# Side-chain substitutions in a minibinder against a Nocardia NUDIX protein

The binder covered a surface of the Nocardia NUDIX domain-containing protein where strands formed a largely nonpolar pocket, bordered by tyrosine-bearing loops and charged helix residues. The 78-residue minibinder met it with an extended N-terminal loop and two helices.

Target sequence: MSSPETARLIAGLPRKRIGAGVLFVDESDRALLVEPTYKPYWEIPGGVVEDRESPHAAAAREVREELGLTVFPGGLLVVDWVPPGLYPDDGVMFIYDGGILTTDRTDAIVLQTEELRGWSWCDDAEAAERLPAVLARRVAAARTARKVGIPMYLEDGVRISVSGR

Starting binder sequence: FDKKKYFSFHNFESKADRYAEAKFIVDYLGEEVDNMSDDELDAAERIVDFQAERTDPDEAPELAEAIEEAQEKIEERR

All structures and changes in binding described here were predicted, and none was measured. Each round altered the working design, the best variant up to that point, and substitutions were carried forward only where stated.

## The binder loop and the flanking helices

Round 1 made F7S, replacing a loop phenylalanine that lay against target R17, V48 and Y87. The F7S form was predicted to grip the target about as tightly as the starting design. Serine only grazed target K39, V48 and Y87, which suggested that the ring was dispensable.

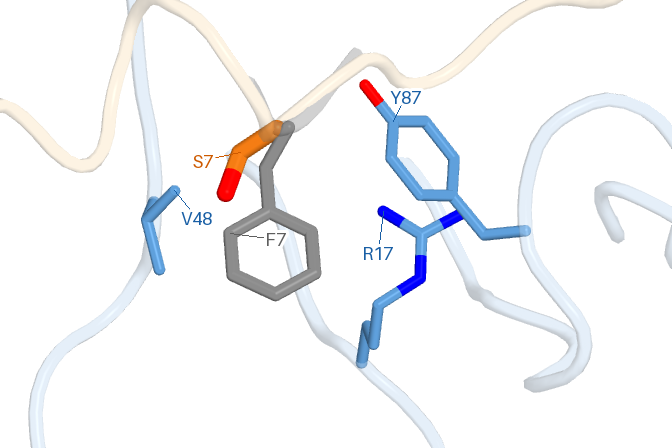
F7S beside target R17, V48 and Y87, with the old side chain gray, the new one orange and target residues blue. In every panel, a dashed line is a polar contact in that particular model; some don't hold up in repeat predictions, and the text doesn't count them.

Round 2 combined K5Y/I25V/F50I. Binder K5 had touched target Y38, while the helix residues I25 and F50 had met the target loop around L86 and Y87. By the model's reckoning, this variant was a far weaker binder than the working design. No reliable pose emerged, so contacts could not explain the loss.

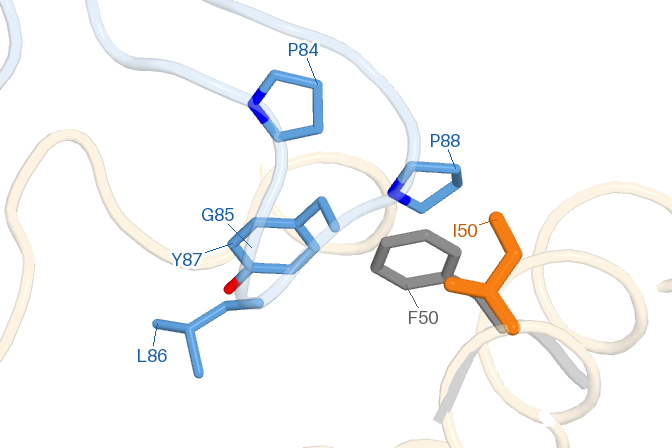
F50I, laid onto the earlier design's pose, with target P84 through P88.

Round 3 introduced S8A/F9K/F24Y. The S8 backbone had bonded to target R17 and Y87, F9 had filled the pocket of target R17, I18, G19, V48 and M93, and F24 had touched target Y38. In this variant, the modelled bond with the target was weaker than in the working design. Its placement was uncertain, although burying a charged lysine was one plausible cost.

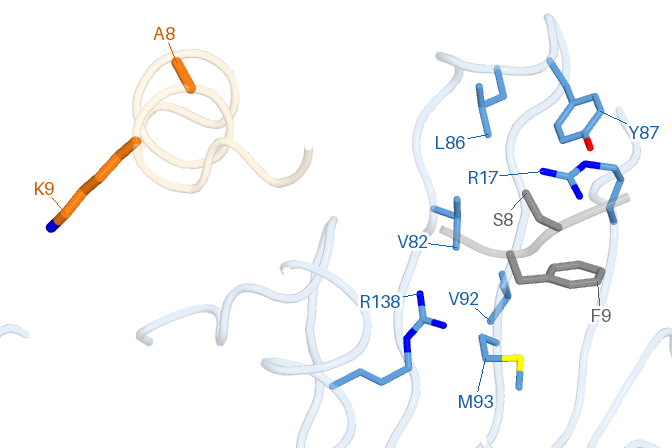
F9K and S8A, laid onto the earlier design's pose, near target R17, Y87, M93 and R138.

Round 4 made F12A, removing a loop ring that rested on target Y41, L86 and P132. The substitution was worth a look because it hardly moved predicted binding. Alanine kept no steady contact, and binder E21 lost its hydrogen bond to target Y41, so neither interaction appeared essential.

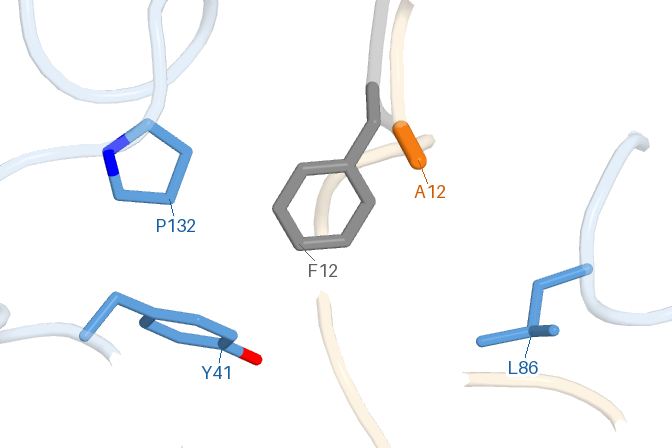
F12A with target Y41, L86 and P132.

Round 5 tested F24R in the first helix, where phenylalanine had leaned on target Y38. The predicted verdict was a gain, and F24R entered the working design. Arginine lay against target K39 despite their like charges. A flexible, polar side chain may have suited this site better, but the contacts offered no clear reason.

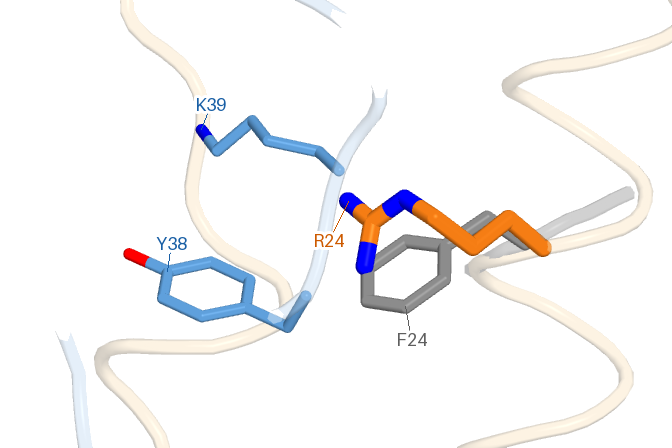
F24R with target Y38 and K39.

## The binder loop along target R17 and Y87

Round 6 combined F7S/S8L/R24F. F7 had touched target R17 and V48, the S8 backbone had bonded to target R17 and Y87, and R24 had met target K39. Put simply, the binder was predicted to stick less tightly. L8 added contacts with target K39, L86 and Y87 but lacked the backbone bond to Y87, and F24 returned to target Y38. Undoing F24R may have contributed.

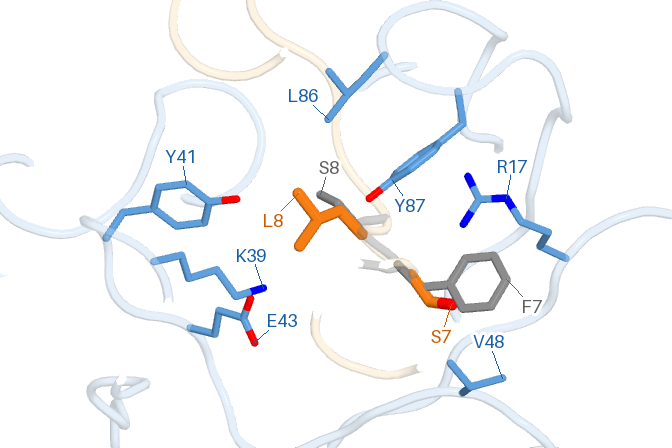
S8L and F7S near target R17, K39, V48, L86 and Y87.

Round 7 made F7S/S8L/F12P, joining the same loop pair to a replacement of the ring beside target Y41, L86 and P132. This form was expected to grip about as tightly as the working design. L8 kept its backbone bonds and P12 touched only target L86, again suggesting that binder position 12 needed no aromatic ring.

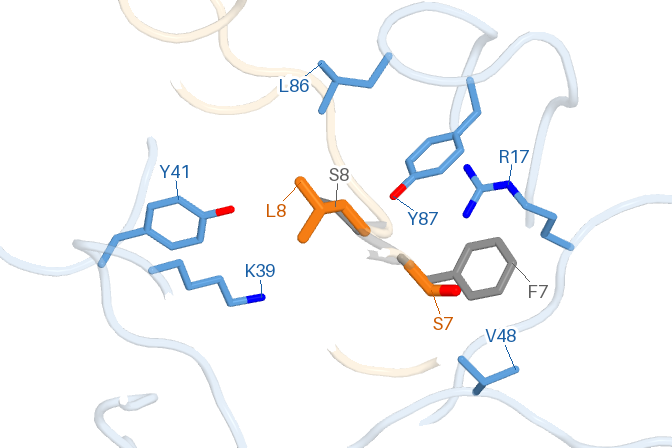
S8L and F7S with target R17, K39, Y41, V48, L86 and Y87.

Round 8 isolated S8L, at the serine whose backbone bonded to target R17 and Y87. By the model's reckoning, the variant was a weaker binder than the working design. Leucine preserved those bonds and added contact with target K39 and Y87, leaving the loss unexplained.

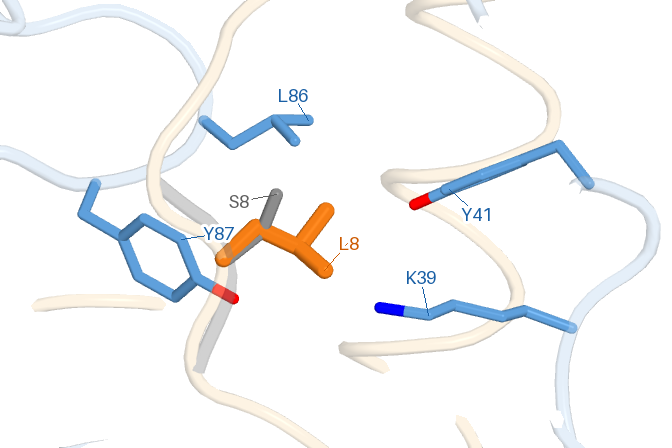
S8L with target K39, Y41, L86 and Y87.

Round 9 made Y6L, where tyrosine had bonded to target Y87 through its backbone. The computed association was about as strong as in the working design. Leucine retained that bond and nestled against Y87, consistent with an interaction that depended little on the side chain.

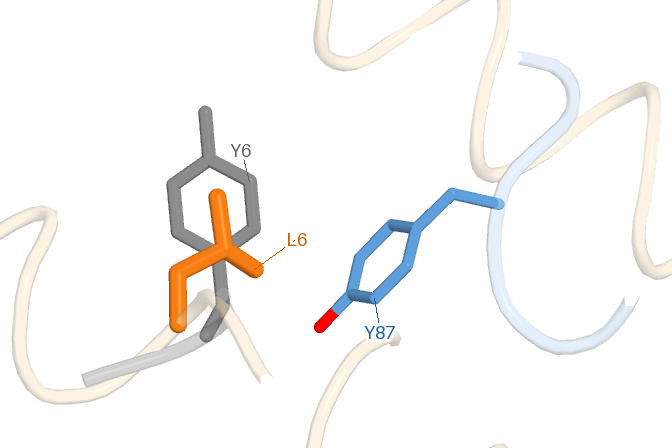
Y6L with target Y87.

## The target pocket and its surrounding loops

Round 10 placed F50Y in the second helix, where the ring covered target L86, Y87 and P88. It merited attention because predicted binding stayed about level. Tyrosine added hydrogen bonds to the backbone of target G85 and Y87, perhaps only repaying the cost of stripping water from its hydroxyl.

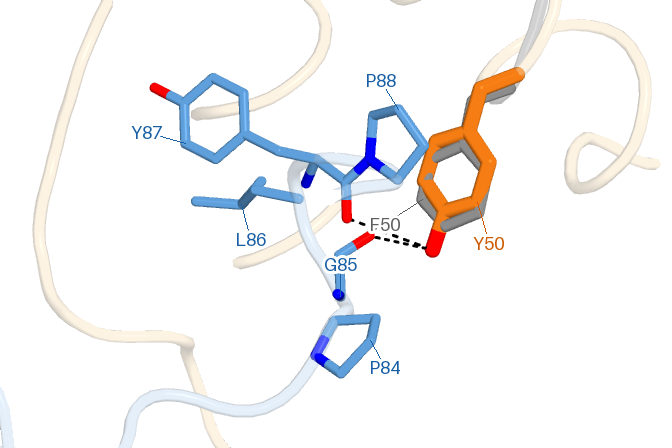
F50Y with target P84 through P88.

Round 11 tested F9Y/F12L/F50I, altering the pocket residue and the rings beside target Y41 and Y87, respectively. The computed verdict was a large loss. Y9 stayed in the pocket and bonded to the backbone of target I18, while L12 retained only target P132 and I50 only target P88. A buried hydroxyl or thinner loop coverage could have been responsible.

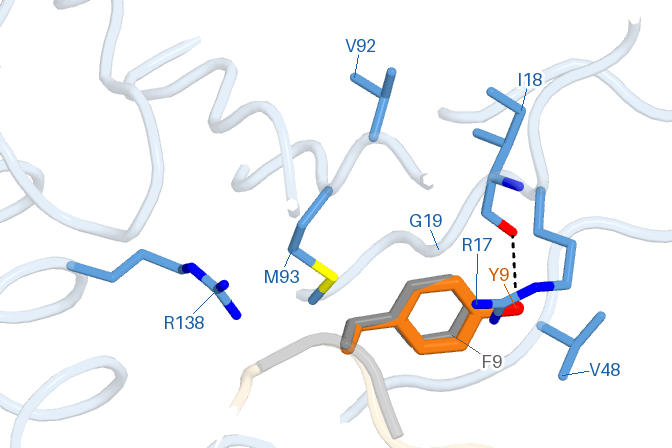
F9Y near target R17, I18, G19, V48 and M93.

Round 12 made K5L, at a loop lysine resting on target Y38. In short, the binder was predicted to stick much as before. Leucine made the same contact, which therefore seemed not to require a charge.

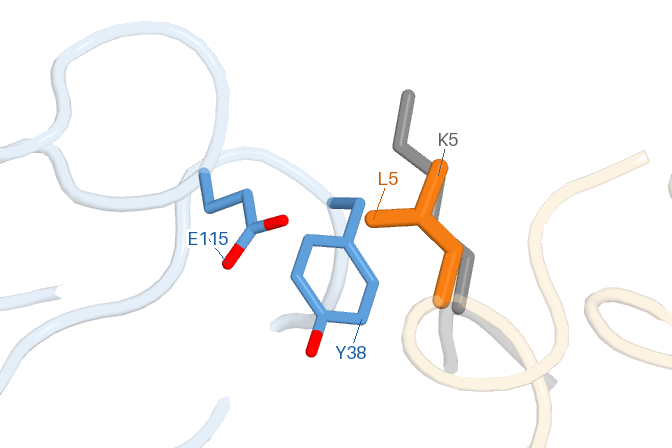
K5L with target Y38 and E115.

Round 13 combined F7L/E21R/I25A. F7 had touched target R17 and V48, E21 had hydrogen-bonded to target Y41, and I25 had covered target L86 and Y87. This form was predicted to grip far less tightly, and it could not be placed with confidence. Charge reversal and lost bulk in the first helix were possible causes, though neither was isolated.

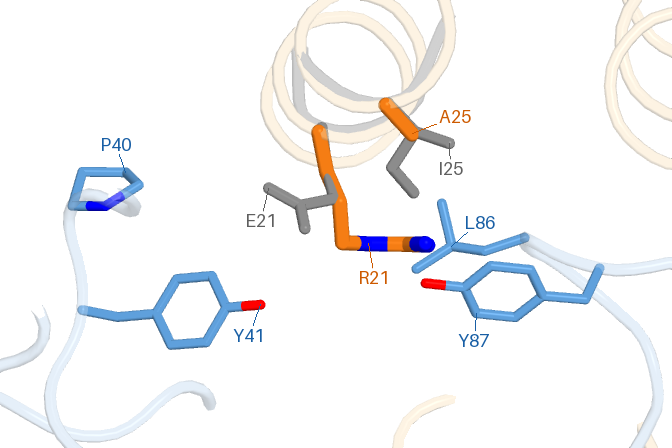
E21R and I25A, laid onto the earlier design's pose, with target P40, Y41, L86 and Y87.

Round 14 made R54H, at a second-helix arginine that just brushed target G85. The model rated the variant about as good a binder as the working design. Histidine made no lasting contact, and there had probably been little to lose.

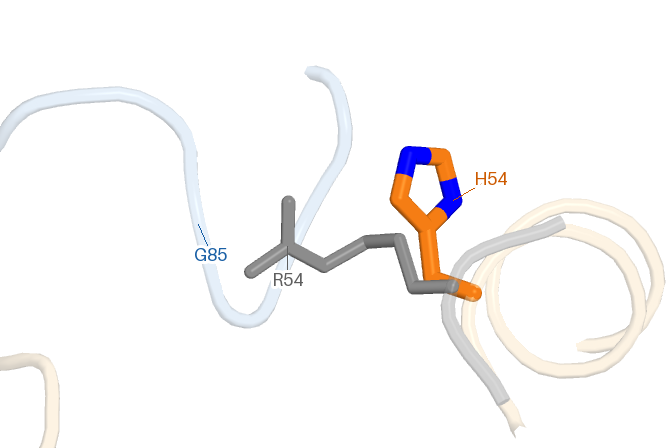
R54H with target G85.

## The target strands and the G85–P88 loop

Round 15 joined Y6L/F7S/S8L, across the loop segment that ran along target R17, V48 and Y87. The modelled bond with the target was stronger than in the working design, and all three were carried forward. S7 hydrogen-bonded to target Y41, L8 lay against target R17 and Y87, and binder K3 and K4 gained contacts with target V48 and Y38, respectively. None of these substitutions had helped alone, so the loop probably resettled as a unit.

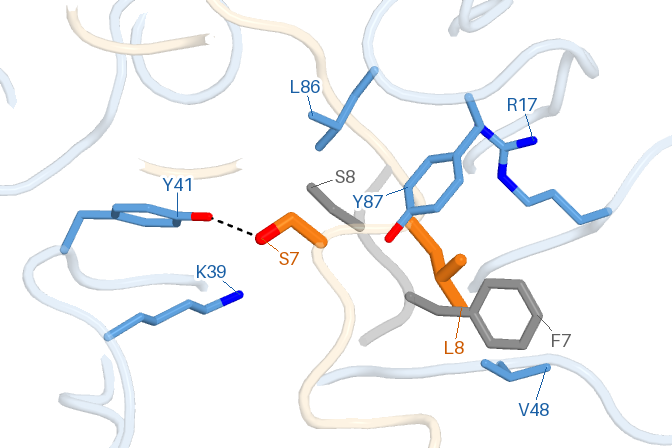
S8L and F7S among target R17, K39, Y41, V48, L86 and Y87.

Round 16 introduced S7E/F9N/I25M. S7 had bonded to target Y41, F9 had occupied the pocket, and I25 had touched target L86. The set was worth a look because it greatly impaired predicted binding. N9 kept its backbone bond to target R138 but packed only against M93, while E7 approached the like-charged target E62. An underfilled pocket and repulsion were both plausible causes.

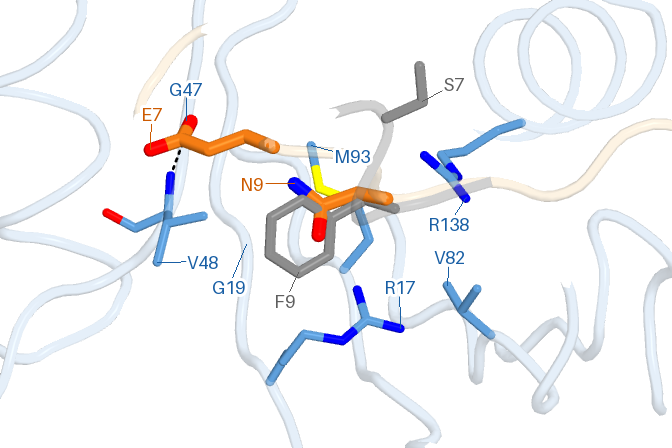
F9N and S7E near target R17, G19, V48, M93 and R138.

Round 17 tested F50Y again, at the ring covering target L86, Y87 and P88. The predicted verdict was a gain, and the substitution was kept. Tyrosine preserved those contacts and bonded to the backbone of target G85. That bond had also formed in round 10 without benefit, so the gain apparently depended on the altered binder loop.

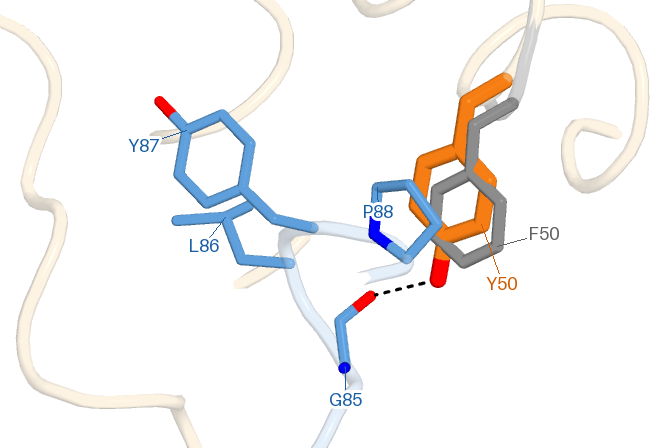
F50Y with target G85, L86, Y87 and P88.

Round 18 combined F9W/R24M/I47L. F9 had sat in the pocket, R24 against target Y38 and K39, and I47 against target Y87. Put simply, the binder was predicted to stick far less tightly. W9 and L47 kept the same partners, M24 met target K39 and P40, and binder K3 and K4 lost salt bridges to target E50 and E66, respectively. The bulkier tryptophan may have displaced the loop, although its effect was not isolated.

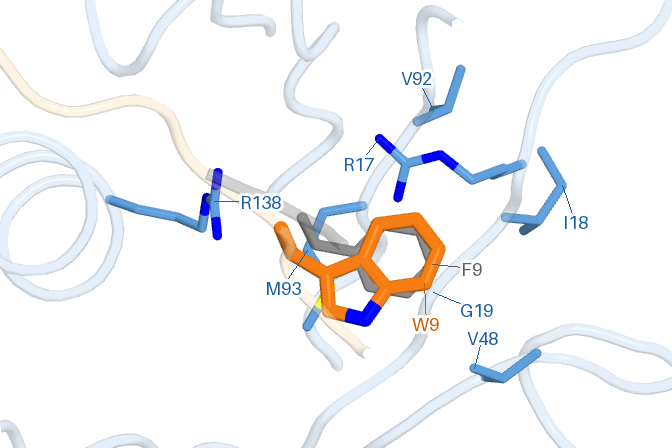
F9W near target R17, I18, G19, V48 and M93.

## The whole interface

The best design came from round 17 and carried Y6L/F7S/S8L/F24R/F50Y. It was predicted to bind far better than the starting design, through a confidently modelled interface.

Final binder sequence: FDKKKLSLFHNFESKADRYAEAKRIVDYLGEEVDNMSDDELDAAERIVDYQAERTDPDEAPELAEAIEEAQEKIEERR

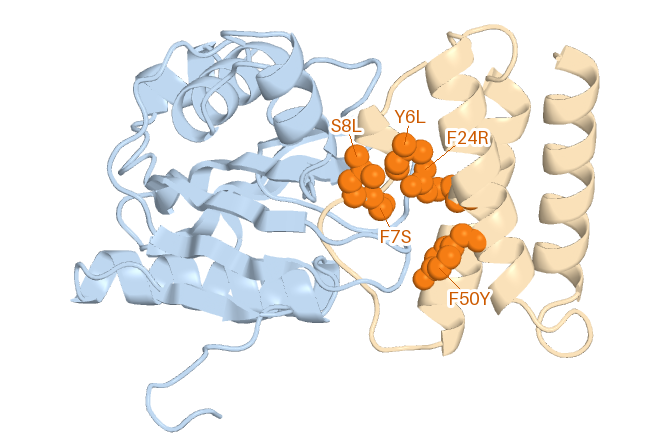
The final complex, with the target pale blue, the binder pale orange and side chains that differ from the start as orange spheres.

The predictions favored phenylalanine at binder position 9, seated in the target's strand pocket, with I25, I47 and an aromatic residue at position 50 covering the target loop around L86 and Y87. They favored binder L6, S7 and L8 as a set, tyrosine at position 50 once that set was present, and arginine over phenylalanine at position 24. Binder K3, K4 and E13 supplied complementary charges, H10 lay against target Y41 and P132, and N11 and Q51 bonded to the target backbone, although none of these was varied. Binder positions 5, 12 and 54 tolerated the single substitutions tried.

The predictions disfavored S8L alone and every variant that replaced F9, changed I25, put isoleucine at position 50 or reversed the charge of E21. Apart from S8L, those changes always came with others, so they marked combinations to avoid without establishing any single cause.